Mutating an antibody Fv against UPF0235 protein GXZ75_10815

The target is the bacterial UPF0235 protein GXZ75_10815: MSVINISEKDGKVTFKVKVQPRASKNELAGILGDEVKIRITAPPVDGEANKGVIRFFADLFQVPKAAVTIVSGLSSRSKTVEISGVNTSEVLKVLKK

The starting Fv, numbered sequentially along each chain, is: VH: QITLKESGPTLVKPTQTLTLTCSFSGFSLDTEGVGVGWIRQPPGKALEWLALINHFNIKWHTTSLKTRLTISKDTSKNQVVLTMTNMDPVDTATYYCARVLADDDTGYRYMSIWGQGTTVTVSS VL: ELVLTQPPSVSAAPGQKVTISCSGSSSIIGRNRLSWYQQLPGTAPKLLIYDNNKRQSGIPDRFSGSKSGTSATLGITGLQTGDEADYYCGTYRWILDPGVFGGGTELTVL

Backbone model:
Amino acid sequence: MSVINISEKDGKVTFKVKVQPRASKNELAGILGDEVKIRITAPPVDGEANKGVIRFFADLFQVPKAAVTIVSGLSSRSKTVEISGVNTSEVLKVLKK
Amino acid sequence: QITLKESGPTLVKPTQTLTLTCSFSGFSLDTEGVGVGWIRQPPGKALEWLALINHFNIKWHTTSLKTRLTISKDTSKNQVVLTMTNMDPVDTATYYCARVLADDDTGYRYMSIWGQGTTVTVSS
Amino acid sequence: ELVLTQPPSVSAAPGQKVTISCSGSSSIIGRNRLSWYQQLPGTAPKLLIYDNNKRQSGIPDRFSGSKSGTSATLGITGLQTGDEADYYCGTYRWILDPGVFGGGTELTVL
């Protein structure tokens, strides 16, 4: 799990995500290169997939939806996600489960 | 309206596996922000959190018991199942399931509606 | 340490007001929201207060909650004999620490 490209600055943790939309269920799907792979049931239109990504990580880390930001890759399956109110140790523990 | 009911054996022997089913109505585990949790209470003692499963099929287990606990859901049947291995007399308790709601604005979760509970005695 | 501390018991006469405290570390209470549950003798717990001070539907307004610093308080006014129960505070946080309940407070109405 230690190969994820993850950084922390100013109380925010940032990592790379690969998104598979229109999946049969929402789930963590392991590591693909240096990215966290997730499956999202939301359709592949950008607005819906992005909302699905935000909801998934807000639930996973038990933070408000507003604490989760897609800081790059809004139109791409490869996104960078930033989460406020967590630290690197907490994120790695959740992603290892 | 909204109800949850626990079912399963009331007496198990040490080392046996306990399987409890939470059957609920009036809500769905497909609903965003909804989950079902399991809590137990030994006789005369405080409430103790065990496990939770949410609409995303994300699962949490109390750390001290995580190797003994399994939680799963069958959304089509409105059921959540808890399995606890290697039962011991100290596991004698009333077991509750409860609907857990998440607040979108804060991320905070709470047990909104509880089942009536089922008492499980672990004895030789 | 993930501990919520409540007094083991409190008592007051019918019609009076009582408060039940719930205290813990700033890491438990400072960032987190508190719920309060009532457990009448021989029954399942029932949600009274969530999000520190919000009453669950159907709960009379004589039940109230507040939080300040590292302490939370359940207040009950106009005490009735039917309020005799155990009262638990709880918080719920999933990342590193599973949810935790206080040890409970037995309320007696004399």

All structures and binding effects described here are inferred by computation rather than measured.

1. The first round applies VH Arg109Lys + VL Ile95Thr to the starting design, our initial template. VH Arg109 forms a salt bridge with target Asp59 and a hydrogen bond to its backbone, while VL Ile95 rests against target Phe61, Glu90 and Val94. Following these mutations, the target is predicted to be bound far worse than by the template, which stays unchanged. The variant cannot be placed reliably on the target, so its contacts are unknown. Losing arginine's branched hydrogen-bonding group, isoleucine's nonpolar surface, or both may be responsible.

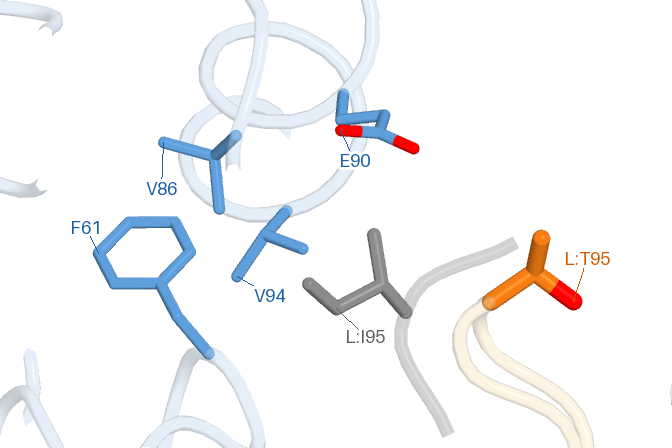
VL Ile95Thr, with the old side chain in gray, the new one in orange, and target Phe61, Val86, Glu90 and Val94 in blue. Throughout, dashed lines are the polar contacts of just the one model drawn; the text goes by what most predictions agree on, which may be fewer bonds.

2. Next comes VH Asn54Thr + VH Asp105Asn. VH Asn54, in CDR-H2, only grazes target Asp59, and VH Asp105, in CDR-H3, brushes target Pro64. Predicted binding after these mutations is better than that of the template, and the variant becomes the new template. VH Thr54 sits against target Asp59 and hydrogen-bonds to it, VH Asn105 remains peripheral, and VL Arg31 loses a hydrogen bond to the backbone of target Gly85. A hydroxyl meeting a carboxylate is a plausible source of the gain, although neither mutation is tested alone.

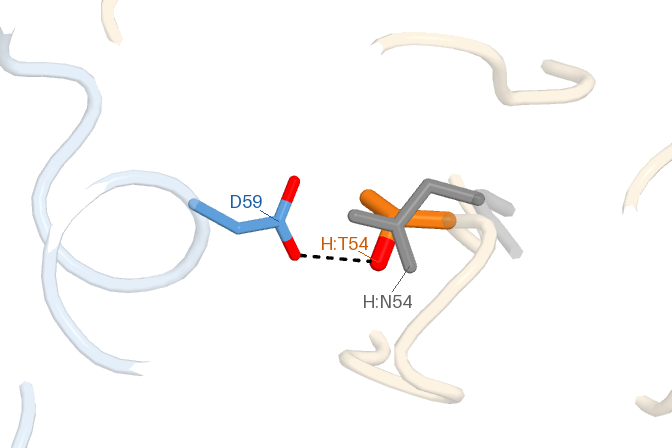
VH Asn54Thr beside target Asp59.

3. In VH Tyr108Leu + VL Arg93His, the outgoing tyrosine lightly touches target Gln62, and the arginine hydrogen-bonds to the backbone of target Gly85. Assuming the binder acquires both mutations, the complex is expected to be less stable, so the template stands. Neither new residue holds a lasting contact. Elsewhere, VL Arg31 regains its bond to target Gly85, and VL Trp94 meets target Phe61 and hydrogen-bonds to its backbone. These additions apparently fail to make up for what the smaller side chains give up.

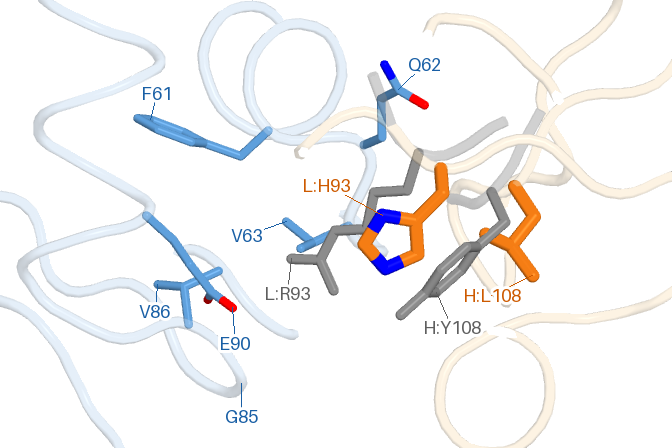
VL Arg93His + VH Tyr108Leu, with target Phe61, Gln62, Gly85 and Glu90.

4. This round combines VH Asn57Tyr + VH Tyr108Leu, at positions that skim target Asn26 and Gln62, respectively. Following these mutations, the target is predicted to be bound far more weakly, and the pair is dropped. VH Tyr57 still only skims target Asn26, VH Leu108 finds no steady partner, and the backbone hydrogen bond from VH Lys59 to target Lys97 disappears. A bulky ring may displace CDR-H2, though the leucine could share the blame.

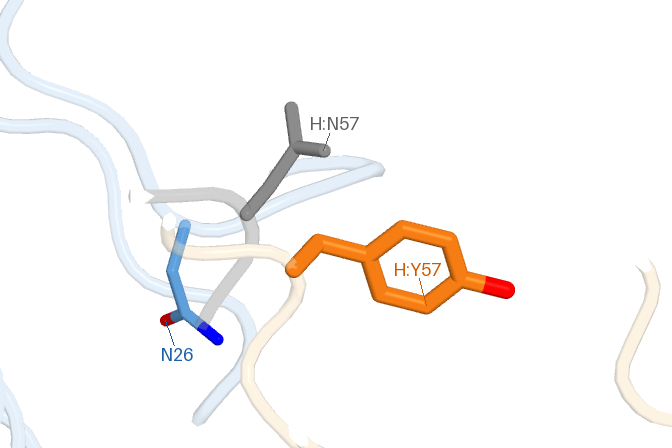
VH Asn57Tyr beside target Asn26.

5. VL Arg93Leu + VL Ile95Tyr alters CDR-L3, where the arginine bonds to the backbone of target Gly85 and the isoleucine lies against target Glu90 and Val94. Computed binding after these mutations is far worse than that of the template, which is retained. VL Leu93 merely brushes target Gln62, and VL Tyr95 has no stable contact. VH Arg109 gains a hydrogen bond to target Gln62, and VL Trp94 reaches target Phe61 and Val94. The likely costs are that leucine's side chain cannot hydrogen-bond and that tyrosine fits poorly in isoleucine's place.

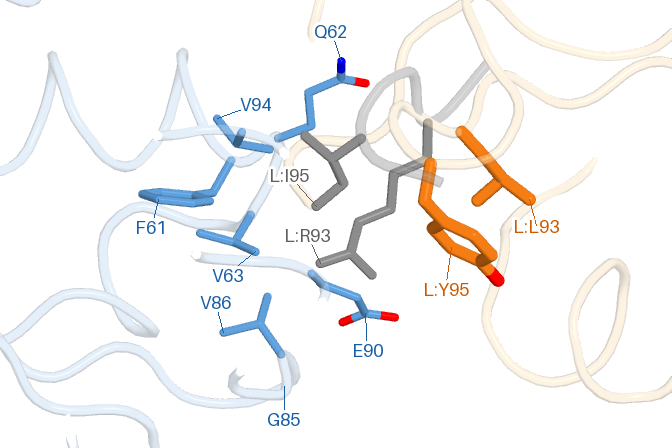
VL Arg93Leu + VL Ile95Tyr, with target Gln62, Gly85, Glu90 and Val94.

6. VH Thr54Arg + VH Ile58Leu changes CDR-H2. The threonine hydrogen-bonds to target Asp59, and the isoleucine nestles against target Phe56, Asp59 and Leu60 on a helix. Assuming the binder acquires this pair, the complex is predicted to be much less stable, so the template is kept. No dependable bound arrangement emerges. Arginine may be too long for this spot despite its complementary charge, or leucine's different branching may suit the helix poorly.

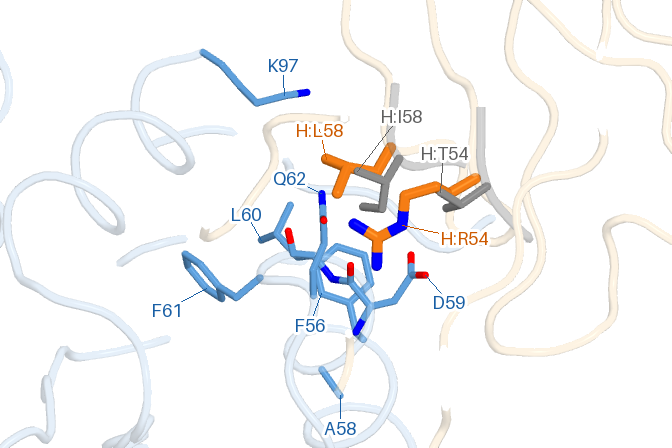
VH Thr54Arg + VH Ile58Leu laid onto the template's pose, with target Phe56, Asp59 and Leu60.

7. VL Arg93Gly is a single mutation of the residue that hydrogen-bonds to the backbone of target Gly85. Following it, the target is expected to be bound worse than by the template, so arginine stays. VL Gly93 makes only glancing contact with target Gln62. Arginine's long, polar reach therefore seems useful in itself, although glycine may also loosen the loop.

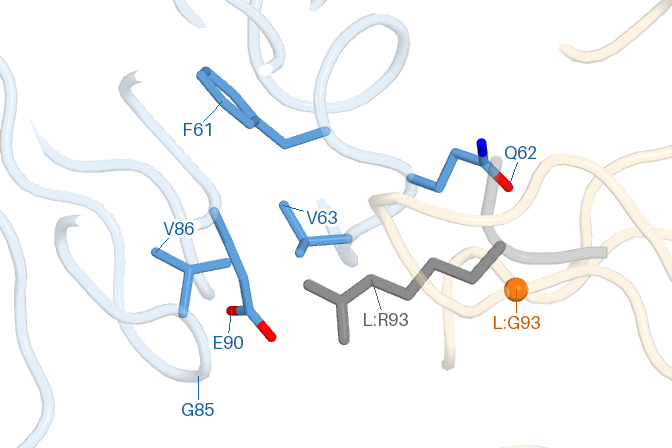
VL Arg93Gly, with target Gln62, Gly85 and Val86.

8. In VH Asp104Asn + VL Trp94Ser, both outgoing residues make light contact, the aspartate with target Pro64 and the tryptophan with target Gln62. Modelled binding after these mutations is worse than that of the template, and neither is kept. VH Asn104 has no persistent contact, while VL Ser94 forms a backbone hydrogen bond to target Gln62. The contacts do not readily explain the decline.

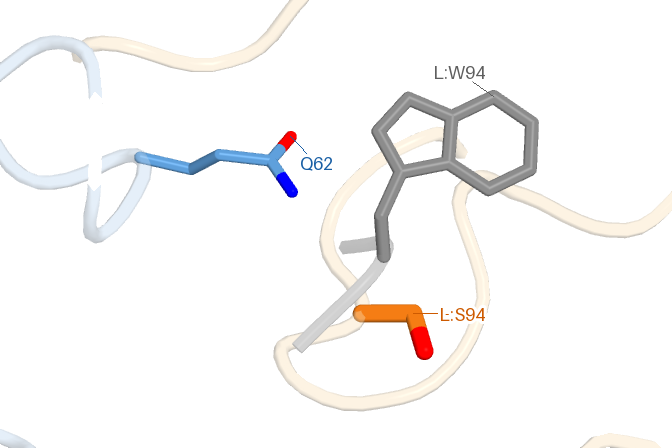
VL Trp94Ser beside target Gln62.

9. VL Ile95Leu exchanges the side chain lying against target Glu90 and Val94 for its isomer. Assuming the binder acquires it, the complex is predicted to be about as stable as before, and the template keeps isoleucine. VL Leu95 preserves both contacts and also meets target Phe61. This patch appears to accept either branching pattern in an aliphatic side chain of this size.

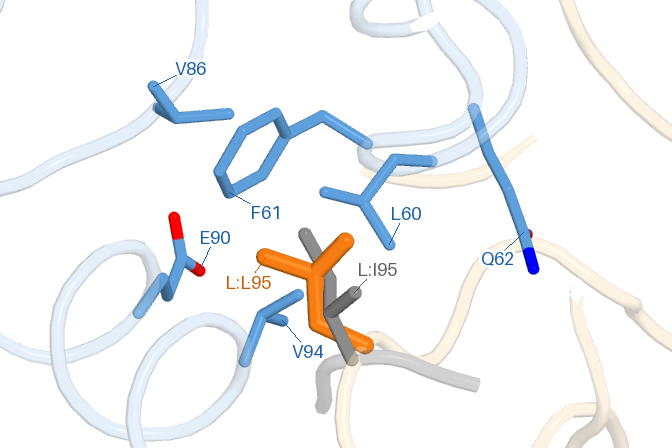
VL Ile95Leu, with target Phe61, Glu90 and Val94.

10. The next pair is VH Phe56Met + VL Leu96Phe. VH Phe56 lies against target Asn26, Arg55, Phe56 and Asp59, whereas VL Leu96 just reaches target Lys93. Following these mutations, the target is predicted to be bound better, and both enter the template. VH Met56 keeps the same partners, and VL Phe96 has no steady one. VH His55 now leans on target Asp59, while VH Glu32 loses its salt bridge with target Arg55. Flexible methionine may let CDR-H2 settle against the helix, but the two mutations' contributions cannot be separated.

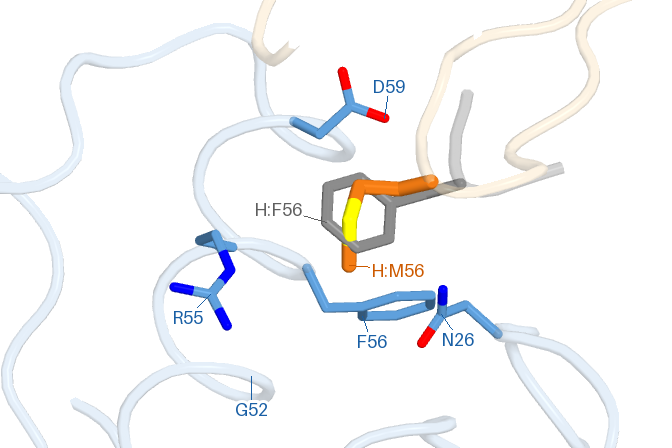
VH Phe56Met, with target Asn26, Arg55, Phe56 and Asp59.

11. VH His55Phe replaces the ring that leans on target Asp59. Predicted binding after this mutation is better than that of the template, so it is carried forward. VH Phe55 holds the same contact, while VH Trp60 loses touch with target Leu60. The gain belongs to this mutation alone, but the contacts do not reveal why. A larger, less polar ring may fill the space more snugly.

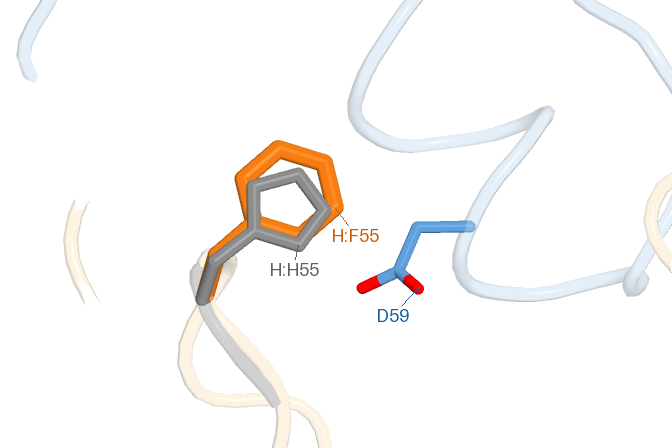
VH His55Phe beside target Asp59.

12. This round tests VL Trp94Phe + VL Ile95Leu. In the current template, the tryptophan makes a backbone hydrogen bond to target Gln62. The isoleucine makes one to target Lys93 and contacts target Phe61, Glu90 and Val94. Assuming the binder acquires both mutations, the complex is expected to be about equally stable, and the template stands. VL Phe94 has no lasting contact, VL Leu95 retains target Glu90 and Val94, and VH Arg109 loses its hydrogen bond to target Gln62. A new contact between VL Phe96 and target Lys93 may offset the losses.

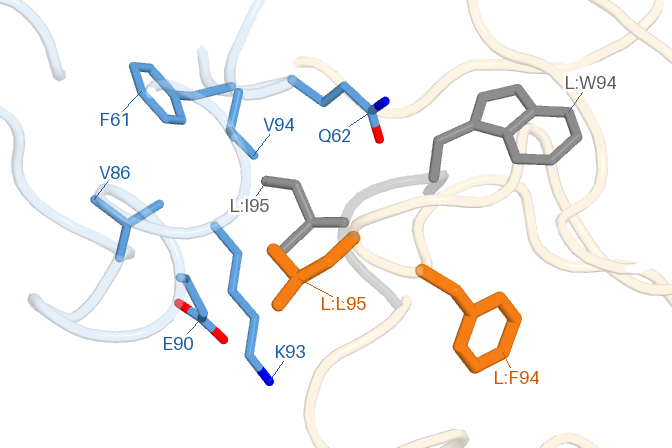
VL Trp94Phe + VL Ile95Leu, with target Gln62, Glu90, Lys93 and Val94.

13. In VH Asn57Asp + VL Ile95Leu, the asparagine hydrogen-bonds to the backbone of target Asn26, and the isoleucine has the contacts just described. Following these mutations, the target is predicted to be bound about as well as by the template, which is unchanged. VH Asp57 keeps that bond, adds another to target Asn26 and rests against it. VL Leu95 retains only target Glu90, and VL Phe96 meets target Lys93. Gains and losses may cancel, or each may matter little.

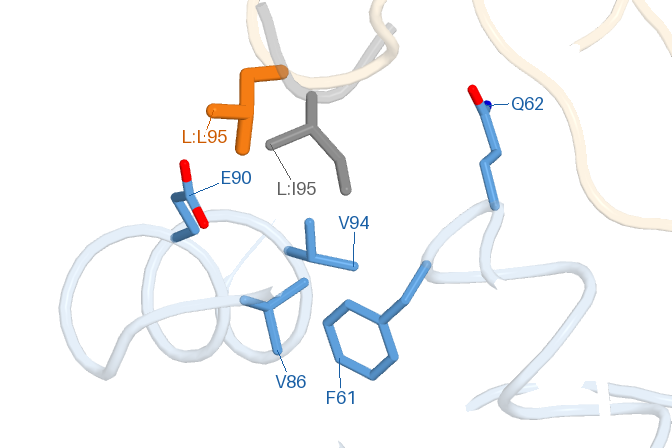
VL Ile95Leu, with target Phe61, Val86, Glu90 and Val94.

14. VL Arg93Phe + VL Ile95Trp puts aromatic rings where the arginine now lies along target Gln62 and the isoleucine covers target Phe61, Glu90 and Val94. Computed binding after these mutations is worse than that of the template, so they are set aside. VL Phe93 hardly reaches target Gln62, and VL Trp95 contacts only target Glu90, without the backbone bond to target Lys93. The rigid rings probably follow this surface less closely, though either could dominate the loss.

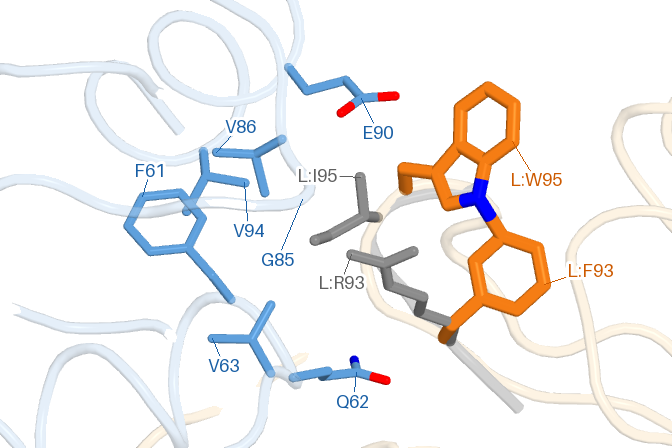
VL Arg93Phe + VL Ile95Trp, with target Phe61, Gln62, Glu90 and Val94.

15. VL Ile95Leu is now tried alone on this template, again replacing the residue that contacts target Phe61, Glu90, Lys93 and Val94. Assuming the binder acquires it, the complex is predicted to be about as stable as before, and isoleucine remains. VL Leu95 keeps target Phe61 and Val94, while VH Arg109 loses its hydrogen bond to target Gln62. Size and nonpolar character seem to matter more here than the exact contacts.

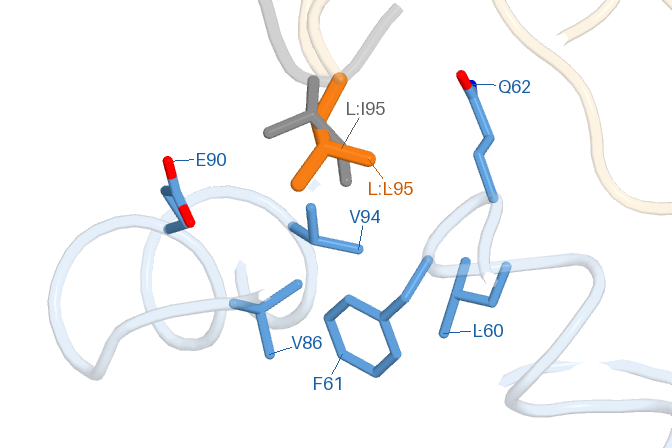
VL Ile95Leu, with target Leu60, Phe61, Glu90 and Val94.

The best design overall comes from round 11 and is predicted to bind far better than the start. It carries VH Asn54Thr + VH His55Phe + VH Phe56Met + VH Asp105Asn + VL Leu96Phe: VH: QITLKESGPTLVKPTQTLTLTCSFSGFSLDTEGVGVGWIRQPPGKALEWLALITFMNIKWHTTSLKTRLTISKDTSKNQVVLTMTNMDPVDTATYYCARVLADDNTGYRYMSIWGQGTTVTVSS VL: ELVLTQPPSVSAAPGQKVTISCSGSSSIIGRNRLSWYQQLPGTAPKLLIYDNNKRQSGIPDRFSGSKSGTSATLGITGLQTGDEADYYCGTYRWIFDPGVFGGGTELTVL

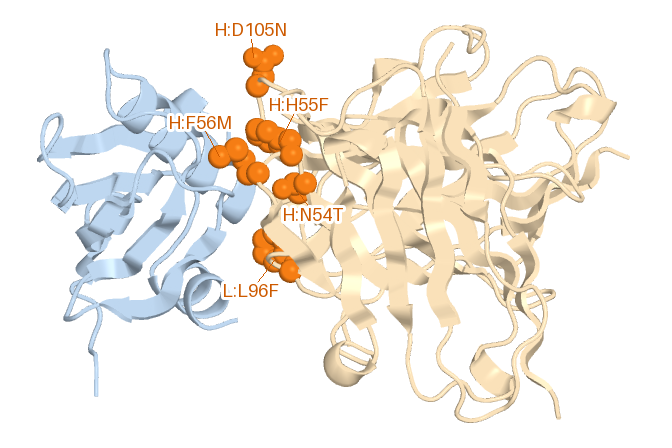
The whole final complex, with the target in pale blue, the binder in pale orange and side chains that differ from the start as orange spheres.

The predictions favor a binder that fits CDR-H2 closely around target Asp59 and its helix. In the confidently modelled final interface, this means a small hydrogen-bonding threonine at VH 54, phenylalanine at VH 55, and nonpolar methionine and isoleucine at VH 56 and 58. Of the adopted mutations, only VH His55Phe is shown to help on its own. Asparagine or aspartate at VH 57 suits target Asn26, while VH Lys59 and Trp60 engage target Lys97. Complementary charges surround these contacts: VH Arg109 pairs with target Asp59, VH Glu32 with target Arg55 and Lys65, and VL Arg31 with target Glu90.

In CDR-L3, the predictions favor arginine at VL 93, near target Gln62 and Gly85, and isoleucine or leucine at VL 95 against target Phe61, Glu90 and Val94. VL 94 accepts tryptophan or phenylalanine. They disfavor every tested replacement of VL Arg93, and variants with threonine or a large aromatic at VL 95, arginine at VH 54 or tyrosine at VH 57. Variants carrying VH Ile58Leu, VH Asp104Asn, VH Tyr108Leu, VH Arg109Lys or VL Trp94Ser are also predicted to bind worse. Apart from VL Arg93Gly, these cautions come from paired mutations, so individual blame remains uncertain.